Mutating a helical minibinder against an ABM domain-containing protein

The binder covers a surface of the target, an ABM domain-containing protein, that is built mostly from beta strands. Aromatic and aliphatic side chains lie across these strands, with charged residues among them and in the adjoining loops. The binder is a 68-residue miniprotein that meets this surface with three helices.

Target sequence: MAIAAMWEARTEPGDGSALAAWVHEAALPTVVDAPGLERIEVFAAPDGPDGDRVVVIALWTGPPVALPEPPTALVARPPHTWNFERLSVGP

Starting binder sequence: QSFAHFASELAAAKSPEERRQVREKYREVFIQDYARQEGEEGEPSAETRREANDFMDMMAPILEAMLQ

Co-folded model of the target and the binder:
Amino acid sequence: MAIAAMWEARTEPGDGSALAAWVHEAALPTVVDAPGLERIEVFAAPDGPDGDRVVVIALWTGPPVALPEPPTALVARPPHTWNFERLSVGP
Amino acid sequence: QSFAHFASELAAAKSPEERRQVREKYREVFIQDYARQEGEEGEPSAETRREANDFMDMMAPILEAMLQ
């Protein structure tokens, strides 16, 4: 089963780069060698009045491995997550 | 309507118009799920709807590109 896993976290305004650094330096290393990881991309989005976002989208050929919990000081609230099934589209 | 099918419908769409239609089809379900993850009960607050819409509009094109 192919899965697209999406992880989204919000920060206070200006903290997005610190959260993105944590993702690259601490979170990604826990999953980059996991079996089934096809592709993983990290996005930092400057936000308007509500703060910054960091988003991770990973494509898995099987069960996804969850990212570790971020330091609570780096996020405005618990991260949101979604797992989407990539249902097969015929040839 | 299950949000789990969003990615597969995006991947199957063959034009920008079809992709836009998929986004609109799943928008309300996404808003409800976003609010649930925020811990909101009942109708999503106006703030949560704005945040969820902003996220959908930002991330849907990225997800579309990654699913190619």
């Amino acid at each position: 089963m192919a899965i697209a896993a999406m992880w989204e976290a919000r920060t206070e305004p200006g903290d997005g780069s610190a959260l993105a650094a944590w993702v690259h330096e601490a979170a990604l290393p826990t999953v980059v060698d996991a079996p089934g990881l096809e592709r993983i991309e990290v996005f930092a989005a400057p936000d308007g009045p509500d703060g910054d976002r960091v988003v991770v989208i990973a494509l898995w050929t099987g069960p996804p491995v969850a990212l570790p919990e971020p330091p609570t000081a780096l996020v405005a609230r618990p991260p949101h997550t979604w797992n989407f099934e990539r249902l097969s589209v015929g040839p | 309507q299950s949000f789990a099918h969003f990615a597969s419908e995006l991947a199957a769409a063959k034009s920008p118009e079809e992709r836009r239609q998929v986004r609109e089809k799943y928008r309300e379900v996404f808003i409800q799920d976003y609010a649930r993850q925020e811990g909101e009960e009942g109708e999503p607050s106006a703030e949560t709807r704005r945040e969820a819409n902003d996220f959908m509009d930002m991330m849907a094109p990225i997800l579309e590109a990654m699913l190619q």

All structures, and the direction of every change in binding, are computed predictions that no measurement has confirmed. Each mutant is made from and compared with the reference, meaning the best design so far, which at first is the starting binder.

1. What does Q37N do in helix 2, where the binder's Gln37 rests against target His80 and hydrogen-bonds to the backbone of Thr81? Result: The mutant ranks lower and is set aside. Asn37 still touches His80 but loses the hydrogen bond, probably because a side chain one carbon shorter cannot bring its amide within reach.

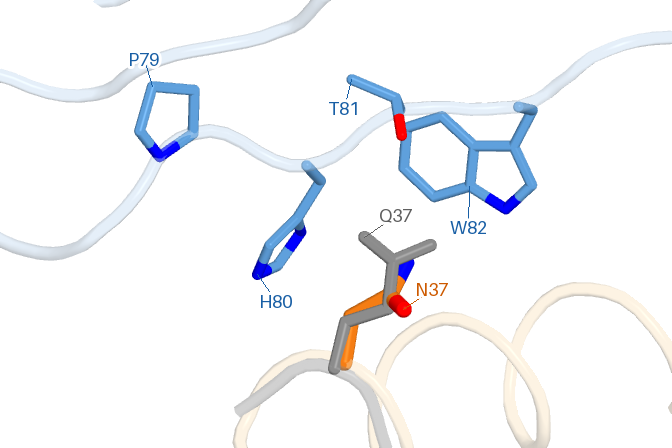
Q37N is shown with the old side chain in gray, the new one in orange, and target Pro79, His80, Thr81 and Trp82 in blue. Here and below, any dashes link polar atoms that lie close in one sampled model; a bond that most other predictions lack is treated as absent in the text.

2. How do Y34Q and F55E fare together? The binder's Tyr34 hydrogen-bonds to target Arg53 and Arg77 and lies against His80 and Trp82, while its Phe55, in helix 3, covers target Met6, Glu8, Arg53, Val55 and Trp82. Result: The pair is predicted to be severely damaging and is dropped. The binder can no longer be placed reliably, so its new contacts are unknown. Removing two rings and putting a carboxylate near Glu8 could both contribute.

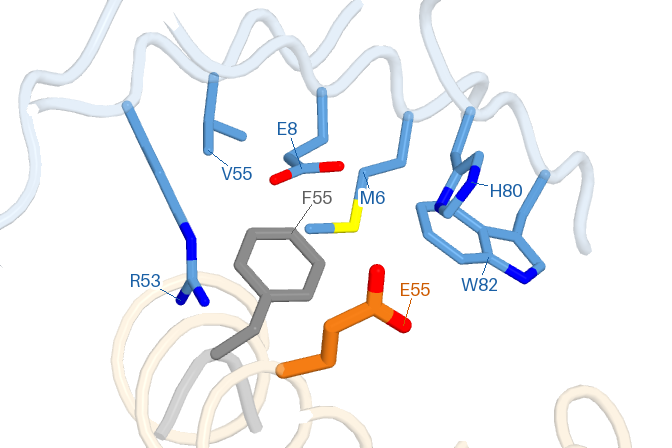
F55E is shown with target Met6, Glu8, Arg53, Val55, His80 and Trp82.

3. What follows from Q37M with M66W? The binder's Gln37 bonds to the backbone of target Thr81, and its Met66, late in helix 3, lies among target Arg39, Glu41, Phe43, Ile57 and Leu59. Result: The combination is computed to be unfavorable, and the reference stands. Met37 touches target His80, Thr81 and Trp82 without the hydrogen bond, and Trp66 trades Phe43 for Ala58. The binder's Asp33 also loses its bond to Trp82. Either the missing polar links or the bulky indole may be responsible.

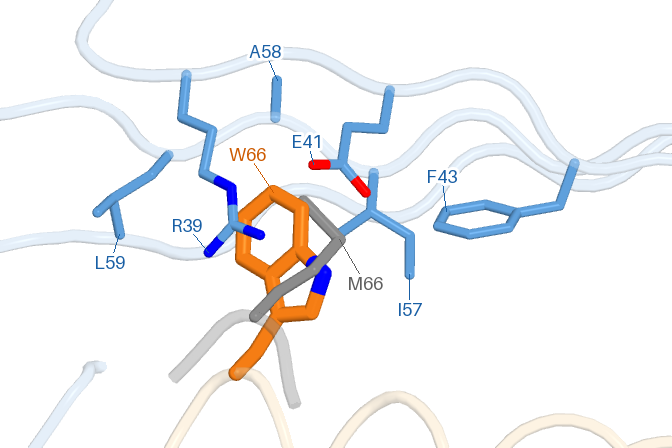
M66W is shown with target Arg39, Glu41, Phe43, Ile57, Ala58 and Leu59.

4. What happens with Y34R and M59H? The binder's Tyr34 bonds to target Arg53 and Arg77, and its Met59, in helix 3, contacts target Met6. Result: This mutant ranks far lower and is discarded. No dependable model of the complex emerges. An arginine beside target arginines and a polar ring at a nonpolar contact are both plausible causes.

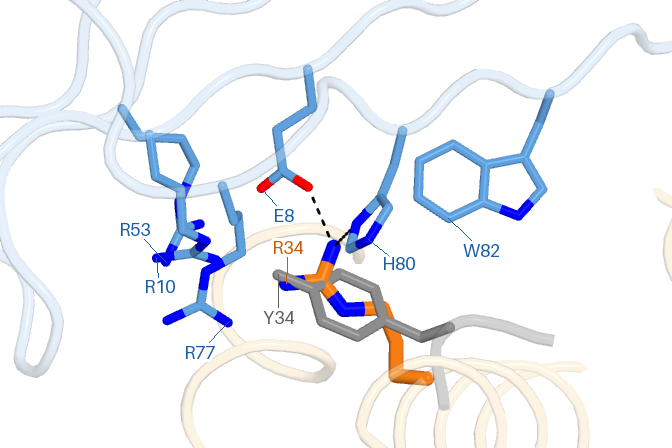
Y34R is shown with target Glu8, Arg10, Arg53, Arg77, His80 and Trp82.

5. What is the effect of A4S plus F55L? The binder's Ala4, in helix 1, shares a backbone hydrogen bond with target Glu85, and its Phe55 spans target Met6, Glu8, Arg53, Val55 and Trp82. Result: The pair is predicted to be advantageous, and this mutant becomes the reference. Ser4 keeps the backbone bond, and Leu55 retains Glu8, Arg53 and Trp82. The binder's Phe30 now reaches Met6 and its Met58 reaches Val55, so the smaller leucine may let its neighbors settle in, although neither mutation can be credited alone.

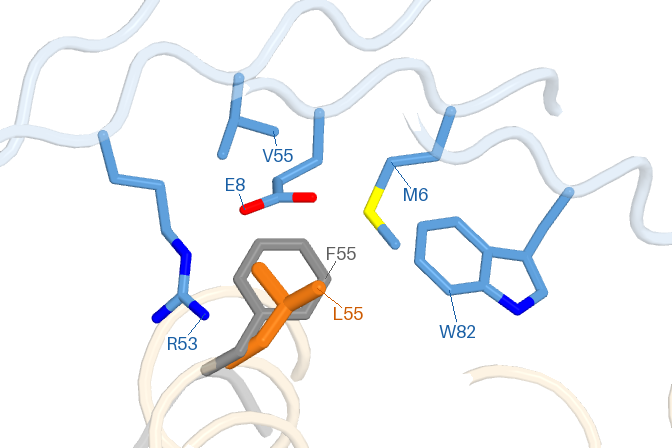
F55L is shown with target Met6, Glu8, Arg53, Val55 and Trp82.

6. How does L63E play out in helix 3, where the binder's Leu63 leans on target Phe84? Result: It is predicted to destabilize the complex and is not kept. Glu63 finds no lasting partner, and the backbone bond between binder Ser4 and target Glu85 disappears. New salt bridges elsewhere, to target Arg53 and Arg77, apparently do not make up for placing a charge at a hydrophobic contact.

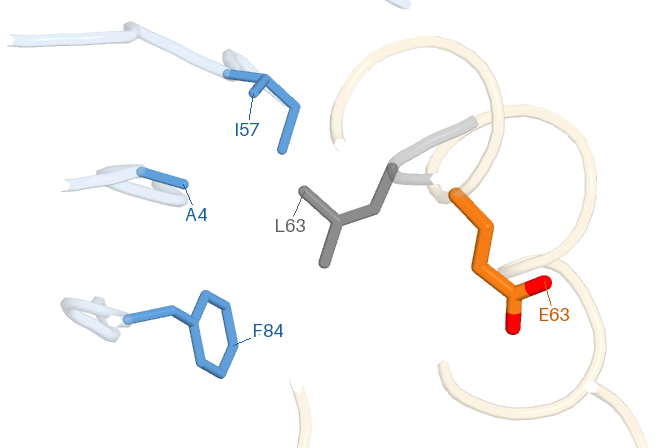
L63E is shown with target Ala4, Ile57 and Phe84.

7. What comes of combining Y34N and Q37R? In the reference, binder Tyr34 bonds to target Arg53 and touches His80 and Trp82, while binder Gln37 engages His80 and the Thr81 backbone. Result: The pair is expected to reduce affinity sharply, so the reference stays. Arg37 preserves the backbone bond and adds contact with Trp82, but Asn34 only grazes His80 and Trp82, and binder Glu51 loses its salt bridge to target Arg77. Loss of the tyrosine ring seems the likelier cause.

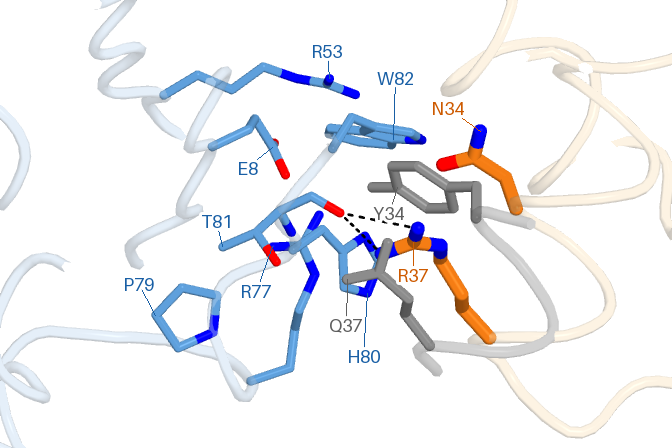
Q37R and Y34N are shown with target residues including Arg53, Arg77, His80, Thr81 and Trp82.

8. What do A12L and E38D bring? The binder's Ala12, in helix 1, has no consistent target contact, while its Glu38, in helix 2, forms a salt bridge with target Arg77 and both touches and hydrogen-bonds to His80. Result: The mutant ranks higher, and both mutations are carried forward. Leu12 reaches target Leu87, and Asp38 keeps the His80 interactions while giving up the salt bridge. The added hydrophobic contact may explain the gain, but the two effects are not separated.

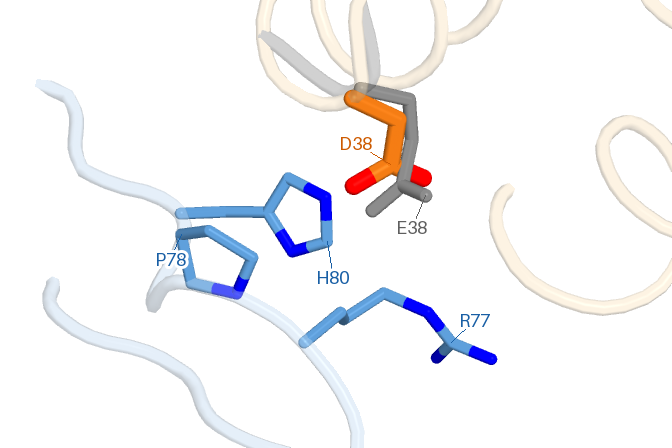
E38D is shown with target Arg77, Pro78 and His80.

9. What if D33Y replaces the binder's Asp33, which hydrogen-bonds to target Trp82 from helix 2? Result: The mutation is computed to be strongly unfavorable and is left behind. Tyr33 lies against Trp82 without the hydrogen bond, and binder Ser8 gains a bond to the backbone of target Leu87. This suggests that a short acceptor for the indole NH is worth more here than ring packing.

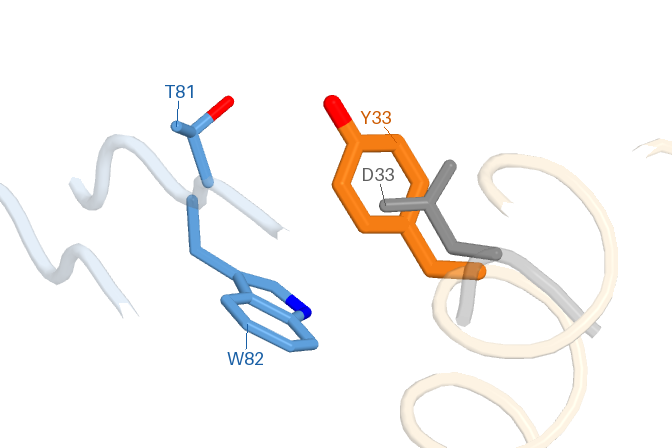
D33Y is shown with target Thr81 and Trp82.

10. How does helix 3 respond to L55F with M58F? The binder's Leu55 touches target Glu8, Arg53 and Trp82, and its Met58 touches target Ala45 and Val55. Result: The pair is predicted to be tolerated, ranking about level with the reference, which is retained. Phe55 regains target Met6 and Val55, Phe58 meets Phe43 and Ala45, and binder Tyr34 gains a bond to Glu8. Binder Phe30 leaves Met6, however, so the larger rings may mostly redistribute the packing.

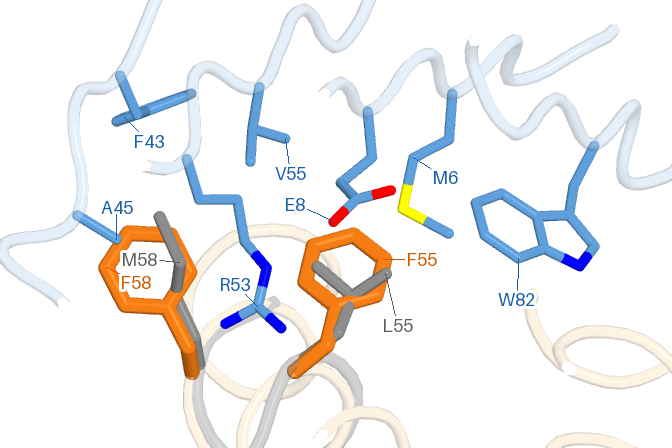
L55F and M58F are shown with target Met6, Glu8, Phe43, Ala45, Arg53, Val55 and Trp82.

11. What about Y34F with L55F? The binder's Tyr34 hydrogen-bonds to target Arg53, which binder Leu55 also touches along with Glu8 and Trp82. Result: The mutant ranks lower and is not adopted. Phe34 stays against target His80 and Trp82 but lacks the hydrogen bond, while Phe55 takes over target Met6 and Val55 from binder Phe30 and Met58. Since L55F is tolerated in mutant 10, the missing hydroxyl is the stronger suspect.

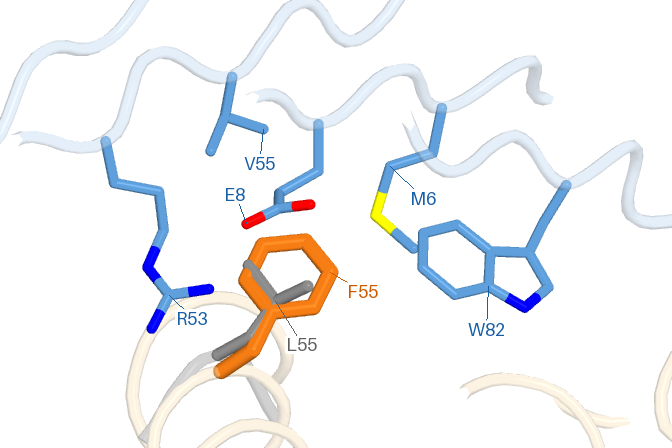
L55F is shown with target Met6, Glu8, Arg53, Val55 and Trp82.

12. Where do L55M and L67R lead? The binder's Leu55 sits on target Glu8, Arg53 and Trp82, and its Leu67, near the end of helix 3, rests on target Arg86. Result: They are predicted to destabilize the complex greatly, and neither is kept. Met55 reaches the same residues as phenylalanine does. Arg67 shifts from Arg86 to target Val89, and binder Met66 loses target Phe43. Repulsion between the arginines may unsettle this end of the helix, though Met55 could contribute.

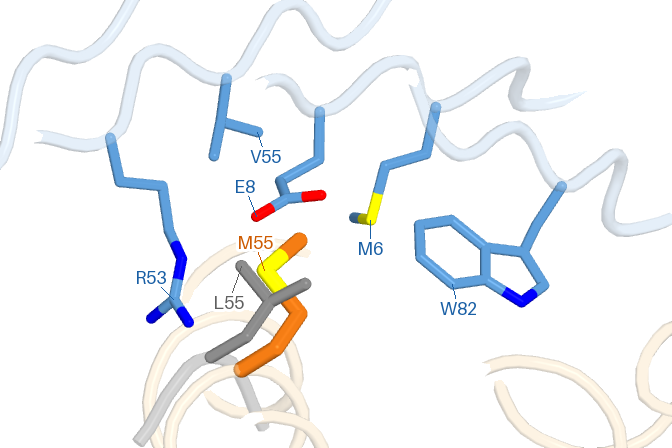
L55M is shown with target Met6, Glu8, Arg53, Val55 and Trp82.

13. What does L63V do to the contact between binder Leu63 and target Phe84? Result: The mutant ranks far lower, leaving the reference in place. Val63 only brushes target Ile57 and Phe84, and binder Phe6 also loses Phe84. Valine is probably too short, and its beta branching suits helices poorly. The contacts do not explain why it fares worse here than glutamate does in mutant 6.

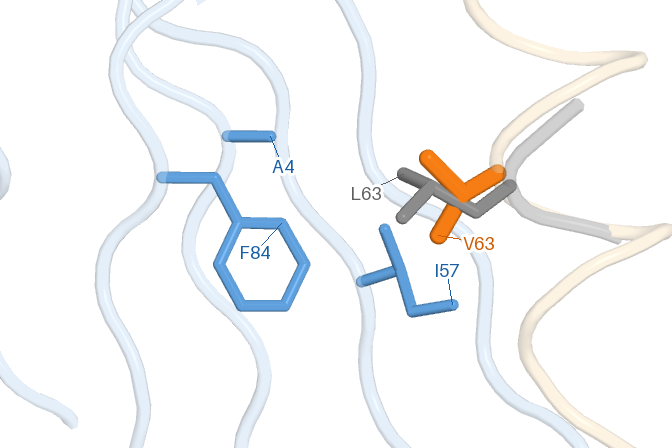
L63V is shown with target Ala4, Ile57 and Phe84.

14. How does M59D fare, given that the binder's Met59 touches only target Met6? Result: A large reduction in affinity is expected, and the mutation is dropped. Asp59 makes no persistent target contact, and binder Phe30 loses Met6 too, although polar links form elsewhere to target Glu8, Arg53 and Arg77. A short, charged side chain probably cannot replace the nonpolar cover over Met6.

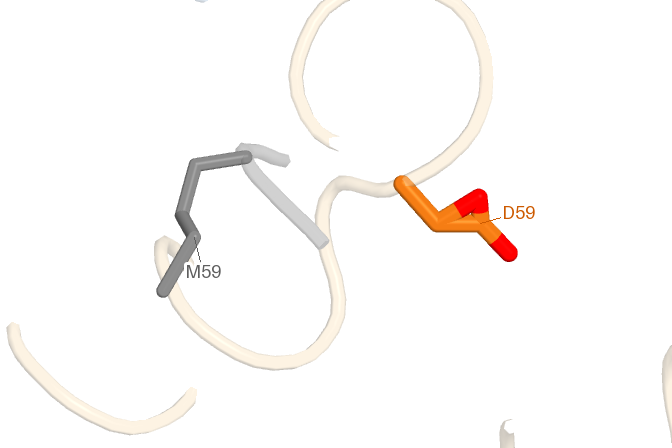
M59D is shown with the old binder laid onto the new pose and no target residue close enough to be drawn.

15. What happens when F6Y accompanies L67V? The binder's Phe6, in helix 1, contacts target Phe84, and its Leu67 contacts target Arg86. Result: The pair is predicted to be highly damaging, so the reference holds. Neither new residue stays in touch with the target, and binder Met66 loses target Phe43. The hydroxyl may fit poorly beside Phe84 and valine may lack reach, but their shares are unknown.

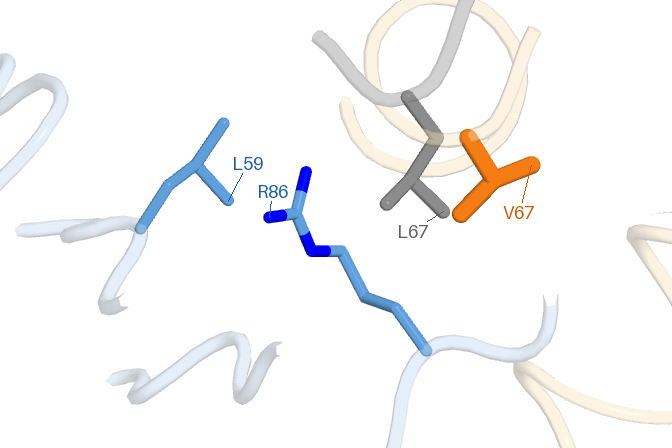
L67V is shown with target Leu59 and Arg86.

16. What is the outcome of Q37H with L63M? The binder's Gln37 engages target His80 and the Thr81 backbone, and its Leu63 meets target Phe84. Result: The pair is computed to be roughly neutral and is not carried forward. His37 keeps both interactions and adds target Trp82, while Met63 keeps Phe84 and adds Ile57. Binder Tyr34 loses its bond to target Arg53. Both replacements seem able to do the jobs of the residues they replace.

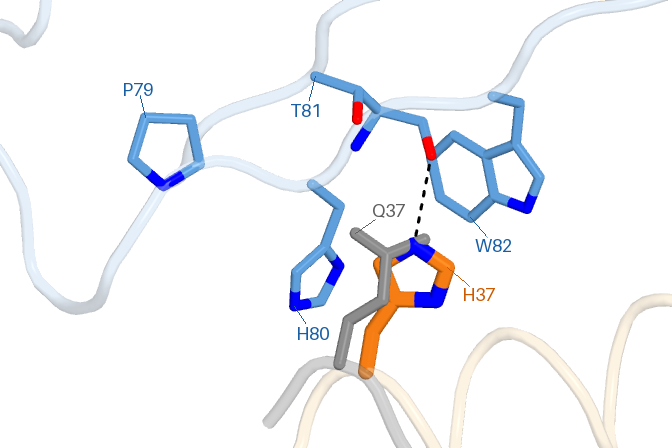
Q37H is shown with target Pro79, His80, Thr81 and Trp82.

17. What does F3I do in helix 1, where the binder's Phe3 lies against target Trp82 and Phe84? Result: It is predicted to stabilize the complex substantially, and the mutant becomes the reference. Ile3 touches the same residues, so the contacts do not explain the gain. A compact aliphatic side chain might simply fit these rings more comfortably.

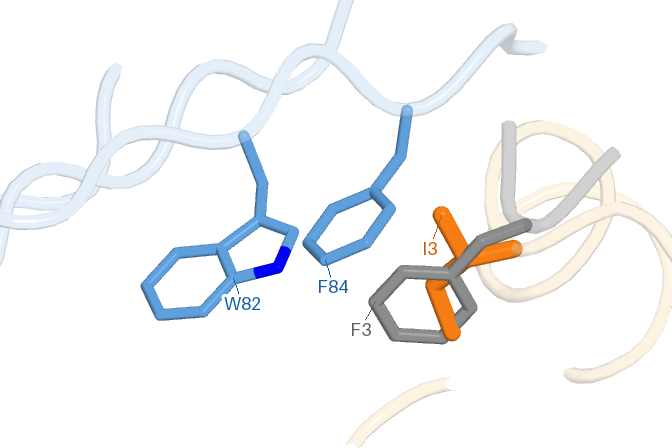
F3I is shown with target Trp82 and Phe84.

The best design overall is mutant 17, which carries F3I, A4S, A12L, E38D and F55L. It ranks far higher than the starting binder, and its interface is predicted with confidence.

Final binder sequence: QSISHFASELALAKSPEERRQVREKYREVFIQDYARQDGEEGEPSAETRREANDLMDMMAPILEAMLQ

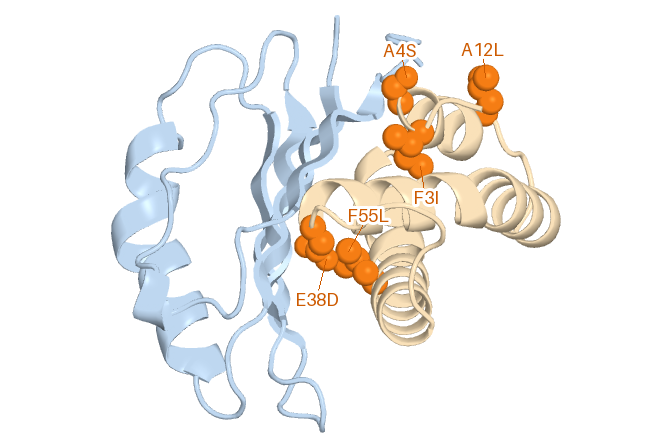
The whole final complex is shown with the target in pale blue, the binder in pale orange, and the side chains that differ from the start as orange spheres.

What does this target want from a binder? The predictions favor well-fitted hydrophobic side chains over its strands. Around target Trp82 and Phe84, they favor isoleucine over phenylalanine at binder position 3, along with Phe6 and a leucine or possibly methionine at 63. Binder Phe30 and Met59 cover target Met6, binder Ile62 and Met66 cover target Phe43 and Ile57, and binder Leu67 rests on target Arg86. Position 55 accepts leucine or phenylalanine. The binder's Ser4 with Leu55, and Leu12 with Asp38, are supported only as pairs.

Along helix 2, the predictions favor specific hydrogen bonds: binder Asp33 to target Trp82, binder Tyr34 to target Arg53 with its ring against His80 and Trp82, and a residue at 37, such as glutamine or histidine, that reaches the backbone of target Thr81.

They disfavor acidic residues at binder positions 59 and 63, shorter side chains at 37 and 63, and tyrosine at 33. On the weaker evidence of paired mutations, they also disfavor removing the ring at 34 and putting arginine or valine at 67. Extra bulk or extra contacts alone do not reliably raise predicted affinity.